Antibody Fv variants against the phosphocarrier protein HPr

Target, HPr from Lachnospiraceae: MESVKICFDNADEVWKFVNTIRKFDGEYDLAMGSYTVDAKSILGVCALGTGKSLELKLINPKGEENQLLTALHEYMVKK

Starting Fv: VH: EVQLVQSGAEVKKPGSSVKVSCKASGGTSKHPIYSWVRQAPGQGLEWMGVIISSLGFRNYAQKFQGRVTITADESTSTAYMELSSLRSEDTAVYYCARLGDSQDAFGSWGQGTLVTVSS VL: NFMLTQPHSVSESPGKTVTISCTRSSGSISSGYVQWYQQRPGSAPTTVIYENDERPSGVPDRFSGSIDSSSNSASLTISGLKTEDEADYYCQSLDISSSVFVFGGGTKLTVL

Backbone model:
């Protein structure tokens, strides 16, 4: 399963991330260890929190993974 | 689609507690989010709280903080709301709702549970 | 947290169009999605609009939603009014910073 590391600095970034990813048709989860939520759920992503490394899991990207990762580049963590 | 079936109506005395159940069936949500909303007779909808049990996340409206407890049992797909120290103004219909996947709307609602608080 | 203010009641004749407003008291209406729920007497609410302007499957296209940043409000518009549209309507939004759901006070729609 393809995945990348994501981090948010504040609630505004959470809102913008969710708005961006909702434009894509695929299925994506956001995880912190064993805790997992739908990456398109504003409440779910808020509940995971900010200032920590999260794992974006590409559950069913439907061929759009390159466009998605380009759109989300600013949230990616190098490590 | 998802169906939410709540426990039956209850009559309670002031000072007691009530626990309402909400069983989900027919859905395929991986990360269910349950919310509770009440409605006093002739009044509007009043949000009480939310749970994402897979995260251990709970949040309550300030008005109910300290009196409400929302829980869920993933193995039975059942959410619960317990309201303590009941008063006559707690007389209301209590609805459970489940947020739709990726929509953050209350996509499915239970039938409601009437709780009447009287002496 | 912010408040959502709706008119207490609105009325209009069958076949006409009605608009129900939902004004946000603080912060921008654009800082969260607005949902609309219909509640008929004796029934649980049902969603008629989500994410400002999207309709769930089964909701007629005569129901539409919009937001307006200049008035800091959302609107539910129902065209071609039918007597079955007579109900209470609630707007709702999430306060993202506090994870608190906010409901408007509700609007009683009467179809005369």
């Amino acid at each position: 399963m393809e995945s990348v590391k994501i981090c948010f600095d504040n609630a505004d970034e959470v809102w913008k991330f969710v708005n961006t990813i909702r434009k894509f048709d695929g299925e994506y989860d956001l995880a912190m260890g064993s805790y997992t939520v739908d990456a398109k759920s504003i409440l779910g992503v808020c509940a995971l929190g900010t200032g920590k490394s999260l794992e974006l899991k590409l559950i069913n990207p439907k061929g759009e993974e390159n466009q998605l990762l380009t759109a989300l580049h600013e949230y990616m963590v190098k490590k | 689609e998802v169906q939410l079936v709540q426990s039956g109506a209850e009559v309670k005395k002031p000072g007691s507690s009530v626990k309402v159940s909400c069983k989900a069936s027919g859905g395929t949500s991986k990360h269910p989010i349950y919310s509770w909303v009440r409605q006093a007779p002739g009044q509007g909808l009043e949000w009480m709280g939310v749970i994402i049990s897979s995260l251990g996340f709970r949040n309550y409206a300030q008005k109910f903080q300290g009196r409400v407890t929302i829980t869920a049992d993933e193995s039975t797909s059942t959410a619960y709301m317990e309201l303590s120290s009941l008063r006559s103004e707690d007389t209301a219909v209590y609805y459970c709702a489940r947020l739709g996947d990726s929509q953050d709307a209350f996509g499915s609602w239970g039938q409601g549970t009437l709780v009447t608080v009287s002496s | 947290n912010f408040m959502l203010t709706q008119p207490h009641s609105v009325s209009e004749s069958p076949g006409k169009t009605v608009t129900i407003s939902c004004t946000r008291s603080s912060g921008s209406i654009s800082s969260g999605y607005v949902q609309w729920y219909q509640q008929r007497p004796g029934s649980a609410p049902t969603t008629v609009i989500y994410e400002n302007d999207e309709r769930p499957s089964g909701v007629p296209d005569r129901f539409s939603g919009s937001i307006d940043s200049s008035s800091n409000s959302a609107s539910l518009t129902i065209s071609g009014l039918k007597t079955e549209d007579e109900a209470d309507y609630y707007c709702q939004s999430l306060d993202i910073s506090s994870s608190v759901f906010v409901f408007g006070g509700g609007t009683k729609l009467t179809v005369l």

The site spans a hydrophobic patch (Trp15, Ile42, Leu43, Cys46, Ala47), the nearby Arg22, and a strand running from Tyr35 to Asp38. Antibody residues are marked VH or VL, unmarked residues belong to HPr, and numbering is sequential along each chain. All structures and binding outcomes here are computed, and none comes from an experiment.

1. VL Ile96 rests against Trp15, Ile42 and Cys46. What does VL I96S do to the starting design? Prediction: The modelled interaction gets weaker, and the start remains the running best. Serine only grazes Ile42 and Cys46, and VL Leu94 loses Ile42. New VH contacts with Asp29 and Thr36 apparently cannot make up for the lost nonpolar cover.

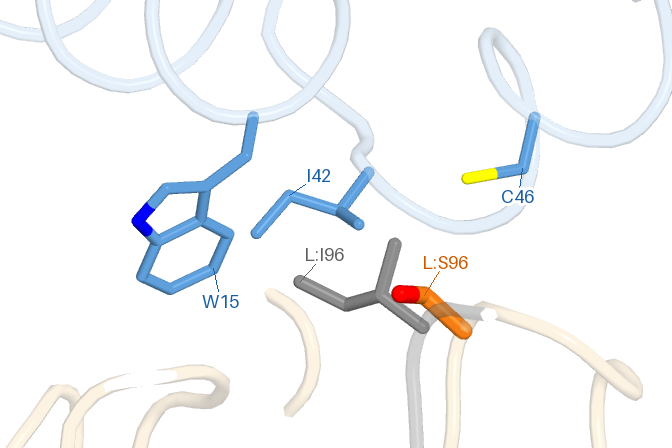
VL I96S beside Trp15, Ile42 and Cys46, with the old side chain gray, the new one orange and target residues blue. In every panel, a dashed line is a polar contact in that particular model; a bond that most other predictions lack is treated as absent in the text.

2. VH Ser102, in CDR-H3, brushes Arg22, Asp38 and Lys40. How does VH S102Y fare? Prediction: Expected binding is about the same, and the mutation is not kept. Tyrosine finds no lasting partner. The VL Ser30 backbone gains a hydrogen bond to Trp15, perhaps offsetting contacts lost at Ile42.

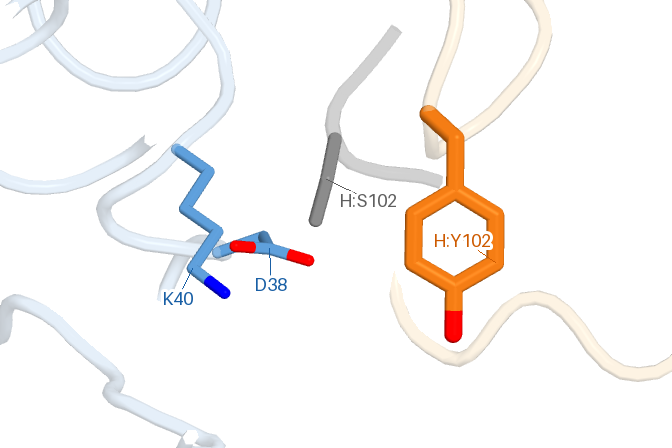
VH S102Y with Asp38 and Lys40.

3. VH Ile33 touches Leu43, while VL Tyr33 lies against Trp15, Arg22 and Ile42 and hydrogen-bonds to Asn19. What follows from VH I33V with VL Y33L? Prediction: The pair is expected to hurt badly and is dropped. The mutant cannot be placed reliably on HPr, so contacts offer no explanation, and neither mutation can be blamed alone.

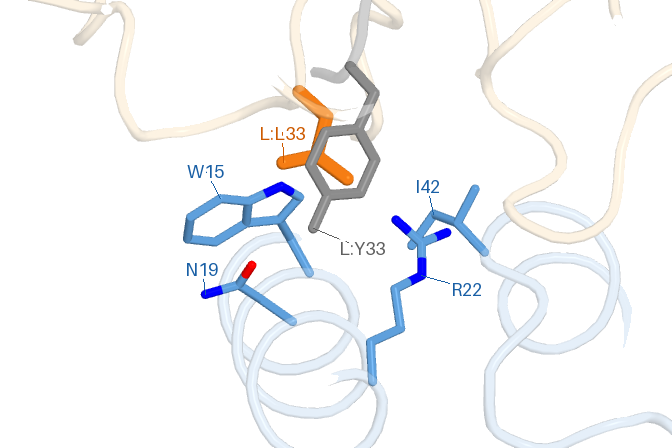
VL Y33L with Trp15, Asn19, Arg22 and Ile42.

4. VL Ser99, in CDR-L3, just reaches Leu43 and Cys46. What happens with VL S99K? Prediction: The modelled interaction gets stronger, making this mutant the running best. Lysine lies along Leu43, Cys46 and Ala47, although VH Ile33 loses Leu43. No salt bridge appears, so lysine's long hydrocarbon stem probably matters more than its charge.

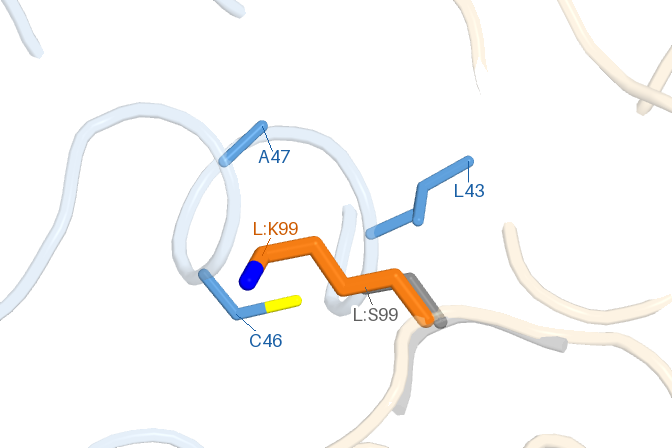
VL S99K with Leu43, Cys46 and Ala47.

5. VH His31, in CDR-H1, hydrogen-bonds to Asp29 and the Thr36 backbone while contacting Thr36, Val37 and Asp38. What is the effect of VH H31L? Prediction: Computed binding is reduced, so histidine stays. The Fv docks differently, with leucine against Tyr35 and Ala47. Leucine's side chain cannot form the hydrogen bonds that likely help set the earlier orientation.

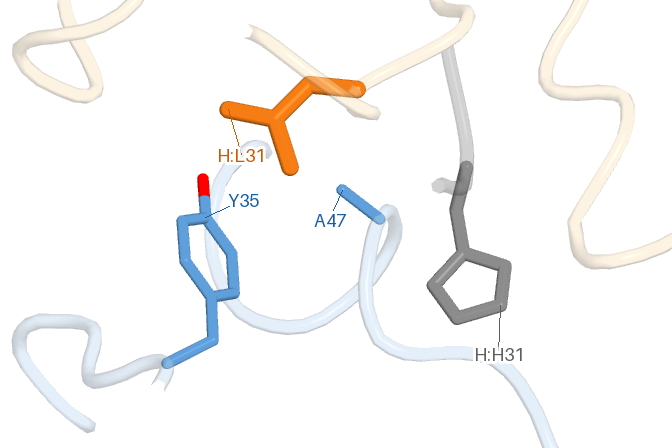
VH H31L with Tyr35 and Ala47, the previous binder overlaid on the new pose.

6. VH Ser102 now makes only glancing contact with Arg22. What does VH S102G do? Prediction: It is expected to help and joins the running best. The glycine backbone hydrogen-bonds to Arg22, which suggests that the main chain is the useful part of this position.

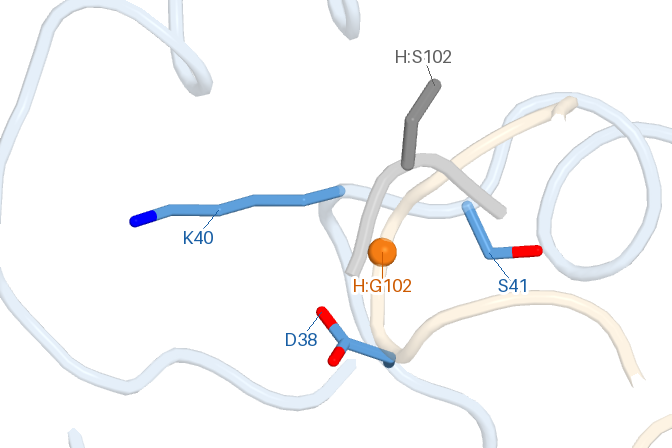
VH S102G with Asp38, Lys40 and Ser41, the previous binder overlaid on the new pose.

7. VH Ser54, in CDR-H2, hydrogen-bonds to the Thr36 backbone. How does VH S54T compare? Prediction: Modelled binding is essentially unchanged, and serine is retained. Threonine skims Tyr35 without making that bond, and VH Leu55 loses Ala47, so these contacts seem to contribute little here.

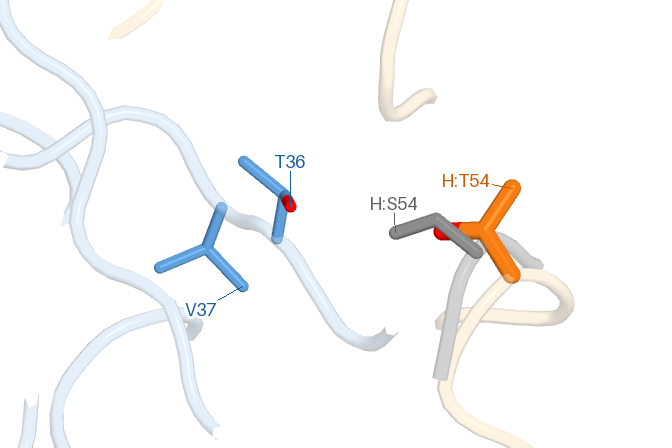
VH S54T with Thr36 and Val37.

8. VH Val50, also in CDR-H2, sits against Leu43. What comes of VH V50L? Prediction: The modelled interaction gets much weaker, and the mutant is discarded. Leucine keeps no steady contact with HPr. Both residues are hydrophobic, so shape is the likely cause: the longer side chain may not fit where compact valine meets Leu43.

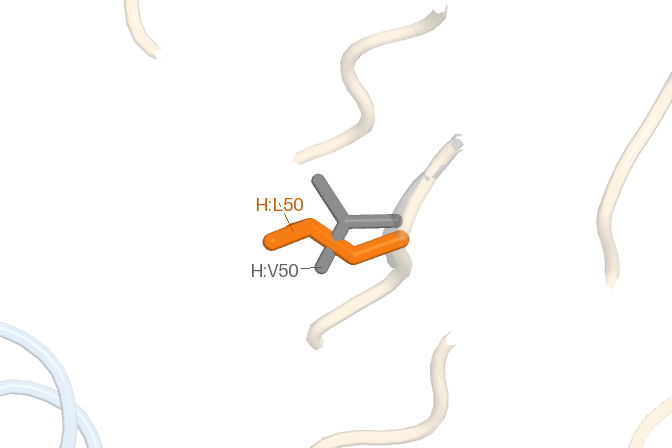
VH V50L, the previous binder overlaid on the new pose, with no target residue near enough to draw.

9. VH His31 still bonds to Asp29 and the Thr36 backbone and touches Val37 and Asp38. What about VH H31F? Prediction: This mutation is expected to hurt and is left out. The pose shifts, putting phenylalanine against Met32, Tyr35 and Ala47. Taken with the leucine mutant, this suggests that histidine's polar nitrogens matter more than bulk or a ring.

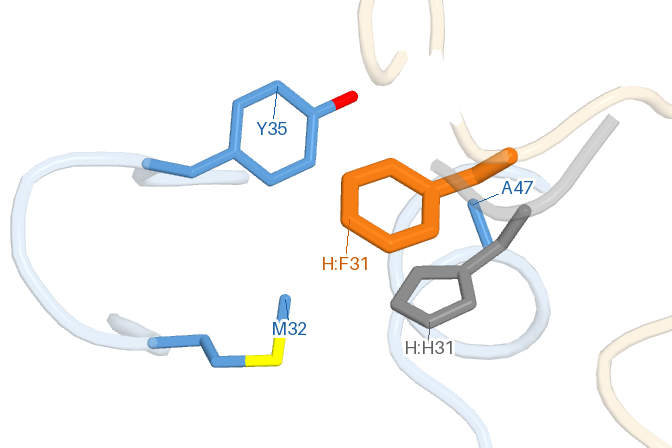
VH H31F with Met32, Tyr35 and Ala47, the previous binder overlaid on the new pose.

10. VL Gly32 grazes Trp15, and VL Ile96 covers Trp15, Ile42 and Cys46. How does VL G32Y with VL I96G fare? Prediction: Computed binding is reduced, and neither is kept. The new tyrosine meets Trp15 and Ile42, and the VL Ser31 backbone bonds to Trp15, but VL Tyr33 loses Trp15 and VL Gly96 scarcely reaches Cys46. Removing isoleucine is a plausible cost, as in the first mutant, though the mutations are not separated here.

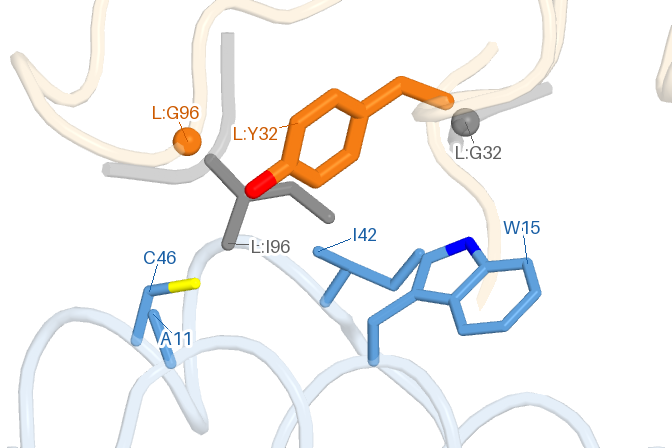
VL G32Y and VL I96G with Ala11, Trp15, Ile42 and Cys46.

11. VH Lys30, in CDR-H1, forms a salt bridge with Asp29. What does VH K30R do? Prediction: Modelled binding is improved, and the mutation is carried forward. Arginine makes salt bridges with Glu27, Asp29 and Asp38 and a hydrogen bond to the Tyr28 backbone. Its broad guanidinium group probably spans this acidic cluster better than lysine's amine.

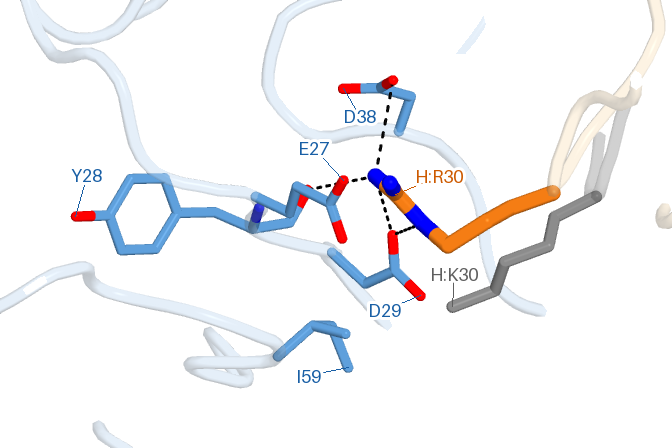
VH K30R with Glu27, Tyr28, Asp29, Asp38 and Ile59.

12. VH Ser54 still bonds to the Thr36 backbone. How does VH S54T behave alongside VH Arg30? Prediction: The modelled interaction again holds level, so serine remains. Threonine only brushes Tyr35 and Thr36, another sign that the serine side-chain bond may be dispensable.

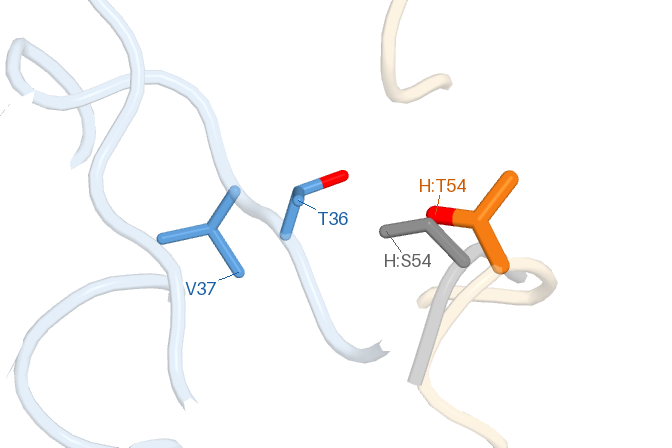
VH S54T beside Thr36 and Val37.

13. VL Tyr33, in CDR-L1, contacts Trp15, Arg22 and Ile42 and bonds to Asn19. What results from VL Y33G? Prediction: Expected binding hardly moves, and the running best keeps tyrosine. Glycine has no stable contact, but VH Asp104 gains a hydrogen bond to the Leu43 backbone and VL Glu51 settles against Arg22. These may compensate, so a well-connected residue need not be essential.

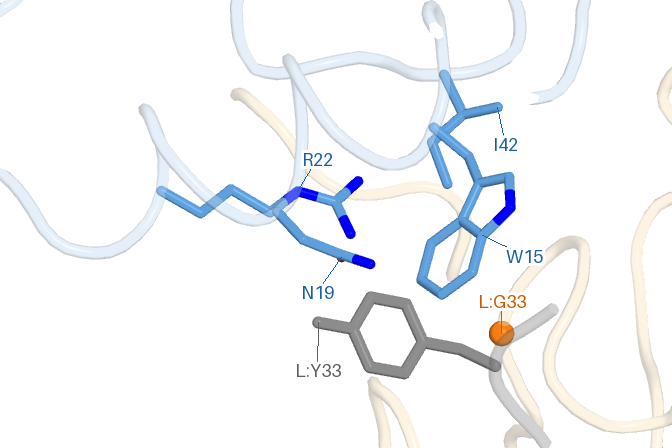
VL Y33G with Trp15, Asn19, Arg22 and Ile42.

14. VH Gly102 bonds to Arg22 through its backbone, and VL Ser31 lightly touches Trp15. What do VH G102D and VL S31R do together? Prediction: Computed binding is about unchanged, and neither is adopted. Aspartate preserves the backbone bond, which therefore does not require glycine. VL Arg31 lies on Trp15 and forms a salt bridge with Asp12, gains that repulsion from nearby Lys16 may cancel.

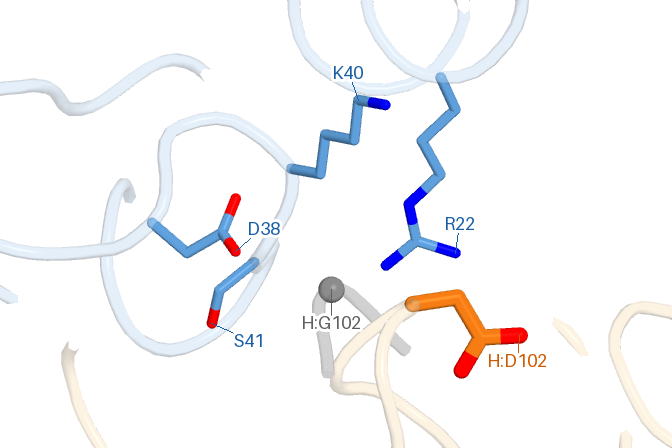
VH G102D with Arg22, Asp38, Lys40 and Ser41.

15. VH Ser53 has no lasting target contact, while VH Leu55 presses on Tyr35, Val37, Ala47 and Leu48. What follows from VH S53P with VH L55A? Prediction: The modelled interaction gets stronger, and both enter the running best. Proline makes no steady contact and alanine only light ones. However, VH Ser54 gains a backbone-to-backbone hydrogen bond with Thr36 and VH Arg30 closes on Glu27, while VL Lys99 loses Ala47. A stiffer, less bulky loop may sit better against the strand, but neither mutation can be credited alone.

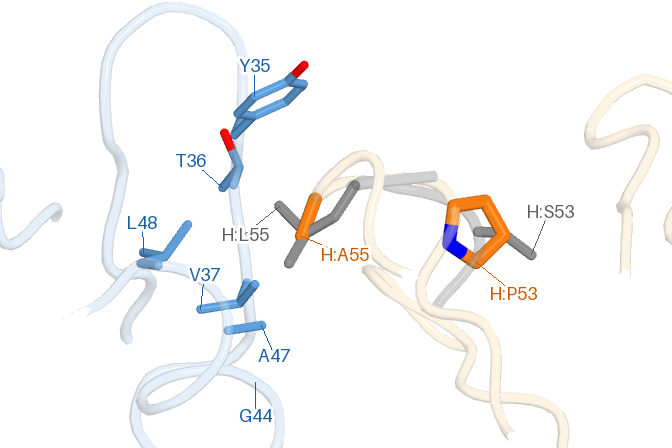
VH S53P and VH L55A with Tyr35, Thr36, Val37, Gly44, Ala47 and Leu48.

16. VH Ser54 bonds to the Thr36 backbone through both its main chain and side chain, and VL Phe101 rests on Leu43. How does VH S54Y with VL F101V compare? Prediction: The pair is expected to hurt and is set aside. Tyrosine keeps only the main-chain bond. Valine and VL Lys99 both lose Leu43, though VL Ile96 gains Ala11 and Cys46. Uncovering Leu43 is a likely cost, but the tyrosine may also contribute.

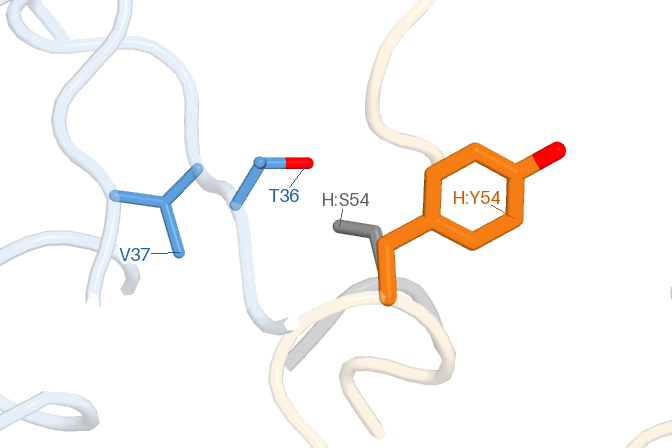
VH S54Y with Thr36 and Val37.

The best design overall carries VH K30R, S53P, L55A and S102G with VL S99K. It is predicted to bind far better than the start, through a confidently modelled interface.

Final Fv: VH: EVQLVQSGAEVKKPGSSVKVSCKASGGTSRHPIYSWVRQAPGQGLEWMGVIIPSAGFRNYAQKFQGRVTITADESTSTAYMELSSLRSEDTAVYYCARLGDGQDAFGSWGQGTLVTVSS VL: NFMLTQPHSVSESPGKTVTISCTRSSGSISSGYVQWYQQRPGSAPTTVIYENDERPSGVPDRFSGSIDSSSNSASLTISGLKTEDEADYYCQSLDISSKVFVFGGGTKLTVL

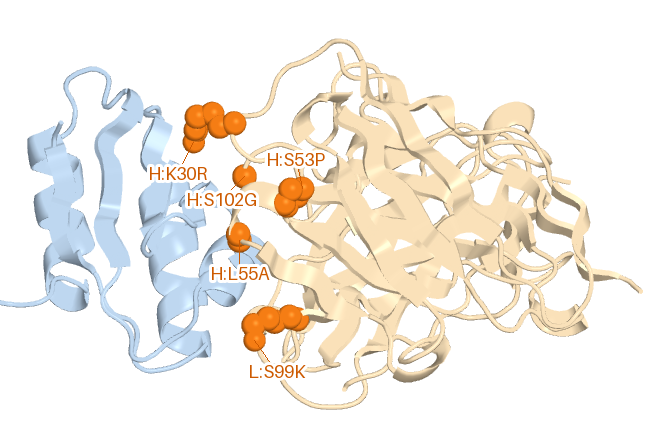
The final complex, with HPr pale blue, the Fv pale orange and side chains that differ from the start as orange spheres.

What does HPr want from a binder? The predictions favor nonpolar cover around Leu43, supplied by compact VH Val50 together with VH Ile52, VH Phe57, VL Leu94, VL Phe101 and the stem of VL Lys99. VL Ile96 extends that cover over Trp15 and Ile42.

On the strands they favor polar partners: VH Arg30 for the acidic cluster, VH His31 for Asp29 and Thr36, and a VH Ser54 backbone bond to Thr36, seen with proline and alanine flanking it. Arg22 pairs with acidic VH Asp104 and VL Glu51 and with the VH Gly102 backbone.

The predictions disfavor leucine at VH 50, leucine or phenylalanine at VH 31, and a small side chain at VL 96. They also argue against combining VH I33V with VL Y33L, or VH S54Y with VL F101V.